# Tuning a minibinder against the DNA mimic protein DMP19

The target was a DNA mimic protein DMP19 C-terminal domain-containing protein from Pseudomonadota, possibly just one domain of it: MKFLDEAFDRACSRYSGSNFDQLDEADKILVTIWGLEGDVNNGGFDQYYFNSSGDLAFHAPVALRRIGAHHMAQIADDANKLFGPNGPARNPDEREAQLLAMATNGSEPHRWDELTRAFQSYPDDISALLAAFLEARSHIPK

The starting design was a 66-residue minibinder: MSRLVKVIYYPKIKRVYFFFKDDNGVRKAYKYRLDLDDPEEFVEKIREEQPDYPDKVEEILEEILR

Predicted starting complex, target first:
Amino acid sequence: MKFLDEAFDRACSRYSGSNFDQLDEADKILVTIWGLEGDVNNGGFDQYYFNSSGDLAFHAPVALRRIGAHHMAQIADDANKLFGPNGPARNPDEREAQLLAMATNGSEPHRWDELTRAFQSYPDDISALLAAFLEARSHIPK
Amino acid sequence: MSRLVKVIYYPKIKRVYFFFKDDNGVRKAYKYRLDLDDPEEFVEKIREEQPDYPDKVEEILEEILR
Repeated sequence: MKFLDEAFDRACSRYSGSNFDQLDEADKILVTIWGLEGDVNNGGFDQYYFNSSGDLAFHAPVALRRIGAHHMAQIADDANKLFGPNGPARNPDEREAQLLAMATNGSEPHRWDELTRAFQSYPDDISALLAAFLEARSHIPK
Repeated sequence: MSRLVKVIYYPKIKRVYFFFKDDNGVRKAYKYRLDLDDPEEFVEKIREEQPDYPDKVEEILEEILR
């Protein structure tokens, strides 16, 4: 999958941390999924939300749905809903405060683990779905 | 360079978070779950990803696990 590795590298090099809204759709999807996969697989959703990759957590269900990864999109949406109706803040200080309040109250540590395990089971083939999405965009002569 | 900026232990959920920030302000946290994670494996992850801090992280974990 060297094609996908190059696409991820390009999108991540274009993303400055503050220019997400200026990225094109493909780069938004790539940078969002890159951070989601990297951090959830490294240490679960709670670690992901503490990390800078969590700035894009609001977009994760959207990105996954756009490529057809509907099971993993639902998992990401369920994780976001643990923050309440407004979801995780894009601002990292505000999002950290949300997470610390949840941890201090002691609620839902098992829920983080359940959602992390569900994500890590890879119920959708993200690599194939991303490749198909990118190929469809690259070569649409009509 | 990345620096360890804070460590927070939450007894109610049995988790310790080690918070790092690099010179660009990029945040990276590492979670240790008491009674679930192997401390030696966790310190080795820190050695691989935050090479200036494995001894400090190990010291902090030993203090918490005491």

The site was mostly helical and rich in acid. The target's Asp39, Asp46, Asp93, Glu96 and Asp113 lay around a nonpolar stretch formed by Phe50, Leu100, Ala103 and Pro109. The binder met this surface mainly with three strands and a loop.

All structures and binding effects here were computed, not measured, and they could be mistaken. Each step made one or more substitutions in the current lead, the best binder up to that point.

## Step 1: R27Y

R27Y was a predicted loss for binding. On the binder's third strand, Arg27 had formed salt bridges with the target's Asp93 and Glu96, rested against Pro92 and hydrogen-bonded through its backbone to Ser52. The tyrosine variant could not be placed reliably on the target. A neutral ring cannot pair with two carboxylates as arginine can, which may explain the loss. The starting design remained the lead.

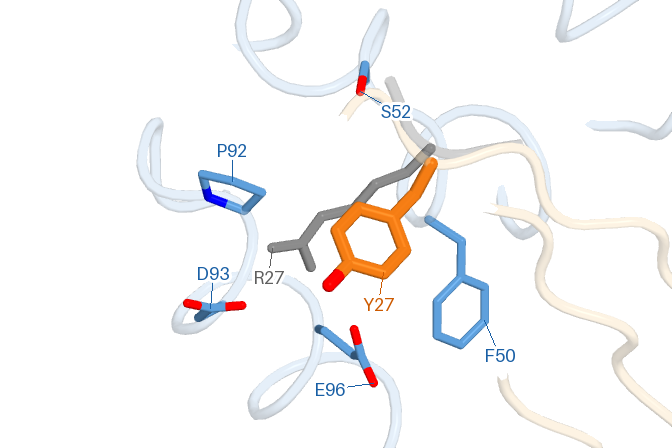
R27Y overlaid on the earlier design's pose near target Ser52, Pro92, Asp93 and Glu96, with the old side chain in gray, the new one in orange and target residues in blue. Throughout, dashed lines are the polar contacts of just the one model drawn; a bond that most other predictions lack is treated as absent in the text.

## Step 2: K12Q, R15W and K28Y

With K12Q, R15W and K28Y, predicted affinity for the target decreased. The binder's loop residue Lys12 had leaned on target Gly106, and Lys28 on strand three had paired with target Asp39. Binder Arg15, on strand two, had bridged the target's Asp46 and Asp113 and hydrogen-bonded to the backbone of Pro109.

The variant's binding position was uncertain. Removing three positive charges beside an acidic surface was a plausible cause, but no single substitution could be blamed, and none was kept.

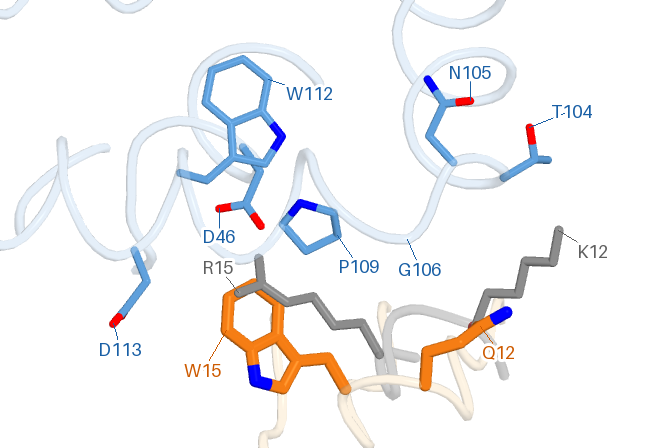
R15W and K12Q near target Asp46, Gly106, Pro109 and Asp113.

## Step 3: R15F

Given R15F, the variant was expected to fall short of the current lead in binding. This time binder Arg15 changed alone, and again no dependable complex emerged. Phenylalanine offers neither charge nor side-chain hydrogen bonds, so it probably made a poor neighbor for the target's Asp46 and Asp113. The arginine stayed.

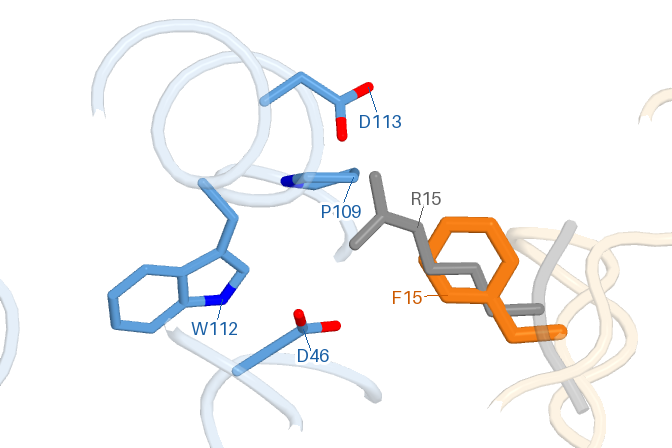
R15F beside target Asp46, Pro109, Trp112 and Asp113.

## Step 4: K6H, Y10F and K31R

In the model, K6H, Y10F and K31R appeared to leave the binder about as good at binding as before. On its first strand, His6 lost the salt bridge that lysine had made with target Glu96, while Phe10 kept tyrosine's contacts with target Leu100 and Ala103 and added Thr104.

On strand three, binder Arg31 preserved lysine's links to target Gly43, Asp46 and Gln47, and also reached Asp113. Gains and losses may have cancelled, or each may have mattered little. The lead was unchanged.

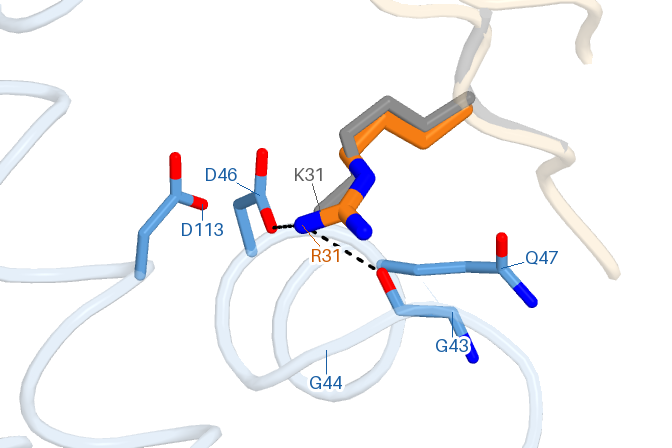
K31R among target Gly43, Asp46, Gln47 and Asp113.

## Step 5: R33L

The binder bearing R33L was predicted to stick less well than the current lead. Its Arg33, on strand three, had formed a salt bridge with target Asp113, and the leucine version had no well-defined pose. Putting a greasy side chain near a carboxylate, with one less positive charge overall, may have been the cost. The substitution was dropped.

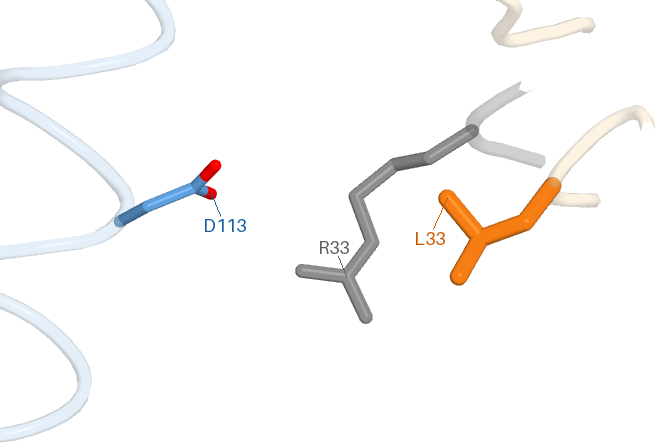
R33L next to target Asp113.

## Step 6: F19L

As a result of F19L, the binder gained predicted affinity. Its Phe19, on strand two, had packed against target Phe50, whereas the smaller leucine only grazed Phe50 and Glu96. Less bulk may have let the strands settle more comfortably, though the contacts alone did not explain the gain.

The salt bridge between binder Arg33 and target Asp113 also disappeared, suggesting that the loss in step 5 involved more than that one pair. The F19L variant became the current lead.

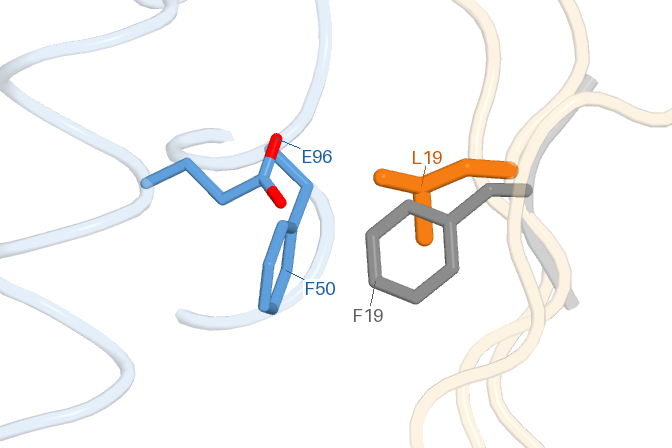
F19L near target Phe50 and Glu96.

## Step 7: I13Y, R15E and K28A

Together, I13Y, R15E and K28A were a large predicted loss for binding. The binder's loop residue Ile13 had sat against target Gly106 and Pro109, while its Arg15 and Lys28 had paired with the target's aspartates.

The model could not settle on a placement for this variant. Glutamate at binder position 15 would be expected to repel target Asp46 and Asp113, although the bulkier loop residue and the missing lysine could also have contributed. All three were discarded.

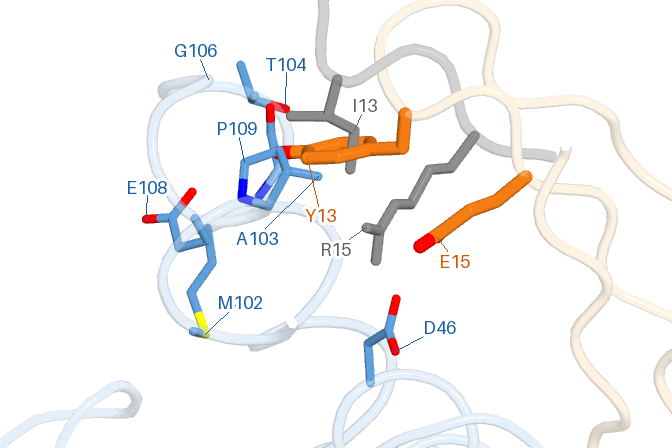
I13Y and R15E overlaid on the earlier design's pose near target Asp46, Ala103, Gly106 and Pro109.

## Step 8: I8M, Y30F and K31L

With I8M, Y30F and K31L, predicted affinity fell sharply. Binder Ile8, on strand one, had packed against target Phe50, and binder Tyr30, on strand three, had just brushed target Gln47. Binder Lys31 had done more, pairing with target Asp46 and hydrogen-bonding to the Gly43 backbone and to Gln47.

No trustworthy pose remained. Leucine could supply neither the charge nor the side-chain hydrogen bond that both lysine and arginine had offered at position 31. That made K31L the likeliest culprit, though it was not tested alone. The lead stood.

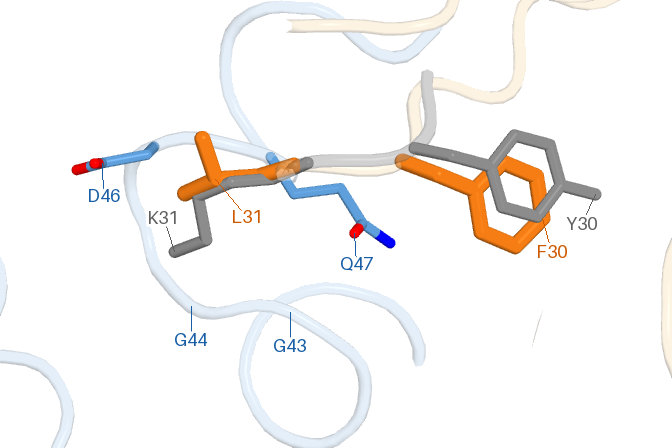
K31L and Y30F beside target Gly43, Asp46 and Gln47.

## Step 9: R15Y, Y17W and A29T

Given R15Y, Y17W and A29T, the variant was expected to bind far less well than the current lead. Besides removing Arg15, this set altered two binder residues that lay against target Phe50. Tyr17, on strand two, had also hydrogen-bonded to target Asp46, and Ala29, on strand three, had made backbone hydrogen bonds to target Gln47 and Asn51.

The resulting complex was too uncertain to interpret. Larger side chains may have crowded Phe50, adding to the cost already seen on replacing Arg15 with a ring. None was carried forward.

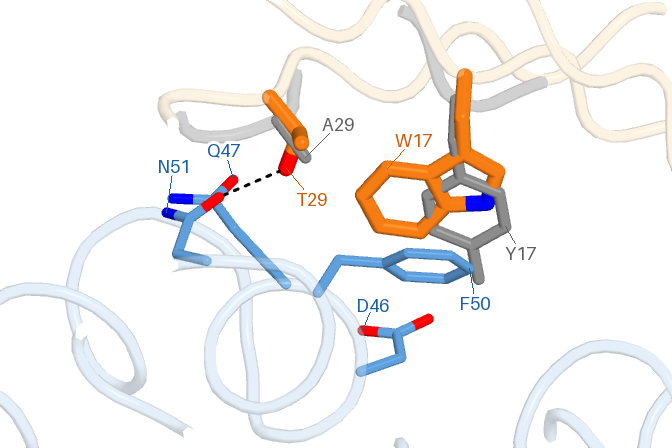
A29T and Y17W around target Asp46, Gln47, Phe50 and Asn51.

## Step 10: I8V, I13L and K28Y

In the model, I8V, I13L and K28Y appeared to leave the binder worse at binding. Its Val8 touched target Leu100 instead of Phe50, and its Leu13 kept target Pro109 but lost Gly106. Binder Tyr28 gave up the salt bridge with target Asp39 for a glancing contact with Asn51. Thinner packing and the lost charge could each have played a part, and the set was rejected.

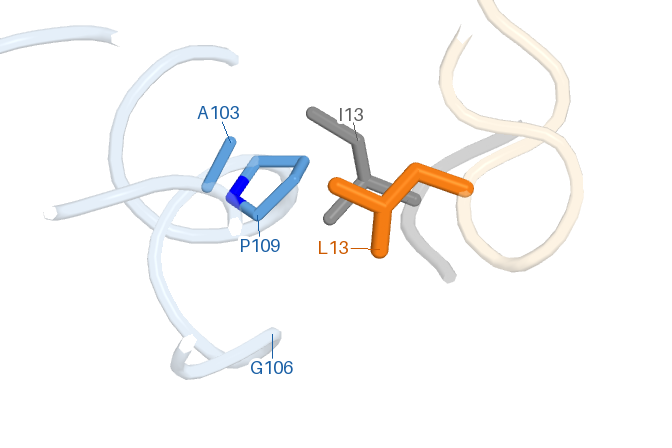
I13L near target Ala103, Gly106 and Pro109.

## Step 11: Y10V

The binder bearing Y10V was predicted to stick better than the current lead. Its Tyr10 had touched target Leu100 and Ala103, while valine touched only Ala103. Elsewhere, binder Arg15 lost its salt bridge with target Asp46.

The contacts therefore gave no obvious reason for the gain. Valine's branched side chain favors strands, and it may have fitted this helical surface more easily than a ring. Y10V joined the lead.

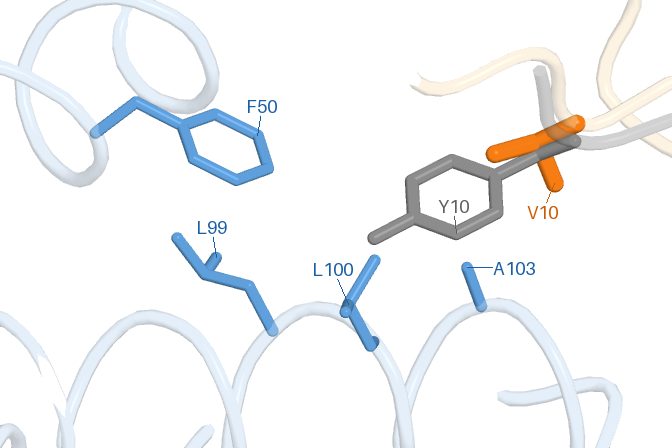
Y10V facing target Phe50, Leu99, Leu100 and Ala103.

## Step 12: V10I

As a result of V10I, predicted affinity was neither clearly gained nor lost. Isoleucine at binder position 10 packed against target Ala103 just as valine had. Both are branched, nonpolar strand formers, and the extra carbon apparently added little. The lead kept valine.

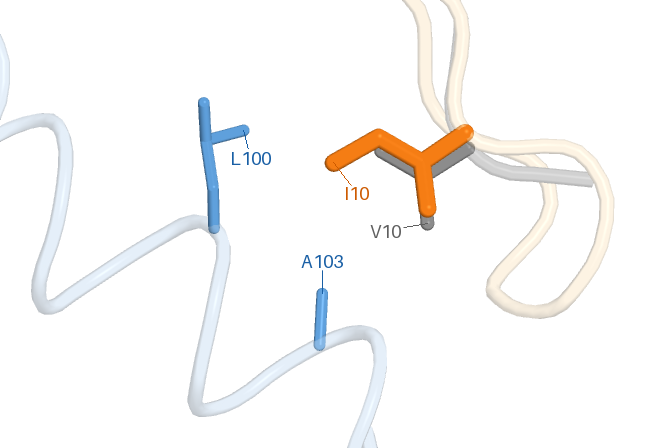
V10I beside target Leu100 and Ala103.

## Step 13: K21E, D52H and R66S

K21E, D52H and R66S were roughly binding-neutral in the prediction. Binder position 21 lay on strand two and the other two in loop regions, and none made lasting contact with the target before or after. Binder Arg15 regained its bridge to target Asp46 without evident benefit. Charge seemed to matter less away from the interface, and the lead did not change.

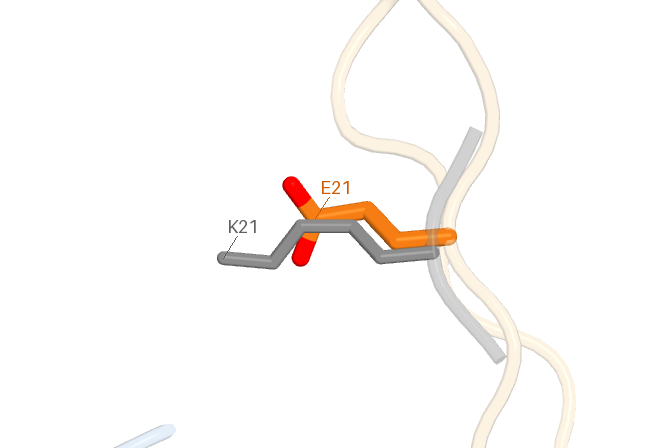
K21E, with no target residue close enough to be drawn.

## Step 14: V5T and V10I

With V5T and V10I, predicted affinity increased. Binder Ile10 again sat against target Ala103, while position 5, also on strand one, had no persistent target contact as valine or threonine. Since V10I alone had been neutral, the gain pointed to V5T or to the pairing of the two, for reasons the contacts did not reveal. Both entered the lead.

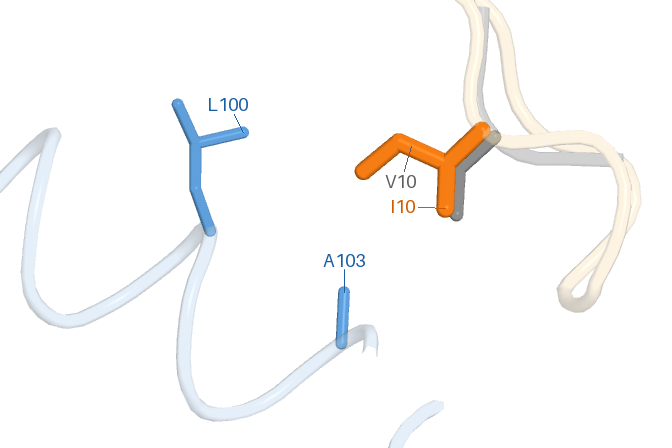
V10I next to target Leu100 and Ala103.

## Step 15: I13D, K28R and K56E

Given I13D, K28R and K56E, the variant was expected to surpass the current lead in binding. Binder Asp13 rested on target Pro109 as isoleucine had, and position 56, in the binder's second helix, stayed clear of the target. Binder Lys28 had by now only skimmed target Asp39, Asn42 and Asn51, but Arg28 formed a salt bridge with Asp39.

Bridges from binder Arg15 to target Asp46 and from binder Arg27 to target Glu96 also returned. Arginine's reach and broad charged tip offered an appealing explanation, but the three substitutions were not separated. All were carried forward.

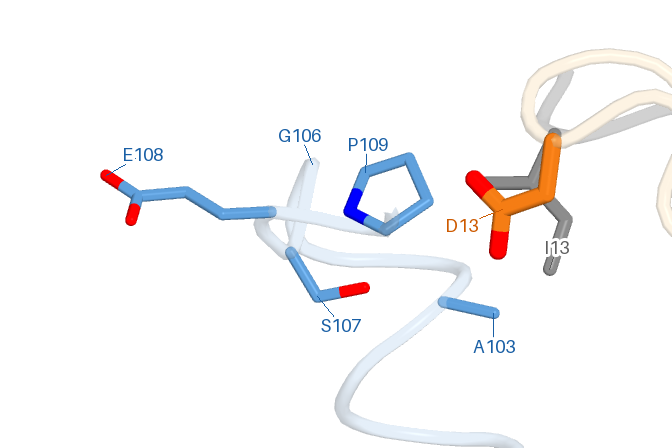
I13D near target Ala103, Gly106, Ser107 and Pro109.

## Step 16: K45L

In the model, K45L appeared to leave the binder no better or worse at binding. Lys45, in its first helix, had hydrogen-bonded to target Asn42, while leucine found no steady partner. Binder Ile8 also lost touch with target Glu96. Neither contact seemed essential, and the lead kept lysine.

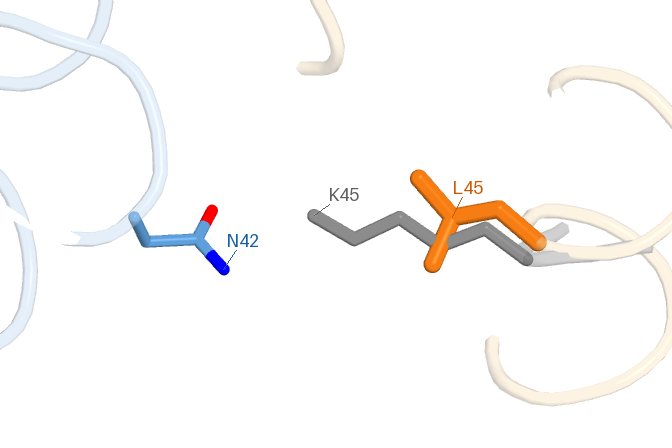
K45L beside target Asn42.

## Step 17: I8L and R27H

The binder bearing I8L and R27H was predicted to stick far less well than the current lead. Its Leu8 still packed against target Phe50 and Leu100, but no longer Glu96. Its His27 kept the backbone hydrogen bonds to target Ser52 and touched Asn51 and Pro92, yet lost the salt bridges to both Asp93 and Glu96.

Histidine is shorter than arginine and mostly uncharged. Together with step 1, this suggested that position 27 needed its charge, although I8L may have shared the blame. Neither was kept.

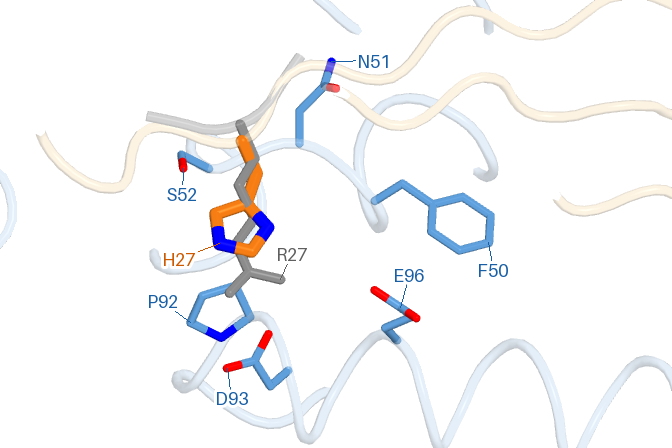
R27H near target Asn51, Ser52, Pro92, Asp93 and Glu96.

## The final design

The best design was the one from step 15, which differed from the start by V5T, Y10I, I13D, F19L, K28R and K56E. It was predicted to bind far better than the starting design, with a confidently modelled interface.

Its sequence was: MSRLTKVIYIPKDKRVYFLFKDDNGVRRAYKYRLDLDDPEEFVEKIREEQPDYPDEVEEILEEILR

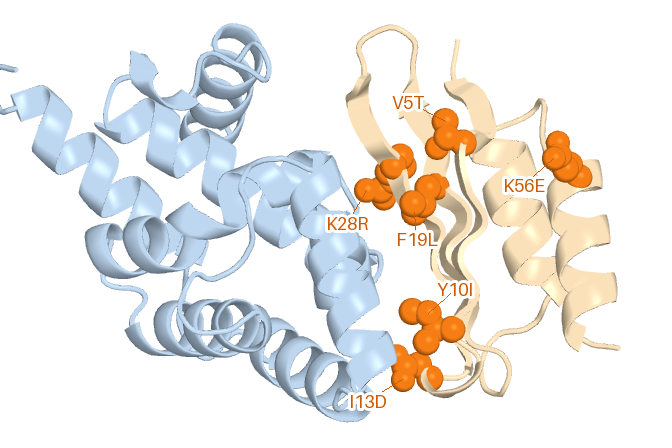
The whole final complex, with the target in pale blue, the binder in pale orange and side chains that differ from the start as orange spheres.

## What this target wants from a binder

The predictions favored long, positive side chains aimed at the target's acids. The clearest cases were binder Arg15, facing target Asp46 and Asp113, and binder Arg27, facing target Asp93 and Glu96. Grouped substitutions also supported arginine at binder position 28 for target Asp39, and lysine or arginine at 31 for target Asp46. Binder Arg33 was worth keeping even though its salt bridge did not persist.

Against the target's nonpolar stretch, the predictions favored modest bulk: leucine at binder position 19 by target Phe50, and valine or isoleucine at 10 by target Ala103. Binder Ile8, Tyr17 and Ala29 completed the packing around Phe50, and strand three supplied backbone hydrogen bonds to target Gln47, Asn51 and Ser52. Those three binder residues were changed only in groups, so their individual importance remained uncertain.

The changes to avoid, on these predictions, were aromatic, greasy or acidic replacements for the binder's positive residues at 15, 27, 28, 31 and 33. Positions away from the interface and the helix residue Lys45 looked more forgiving.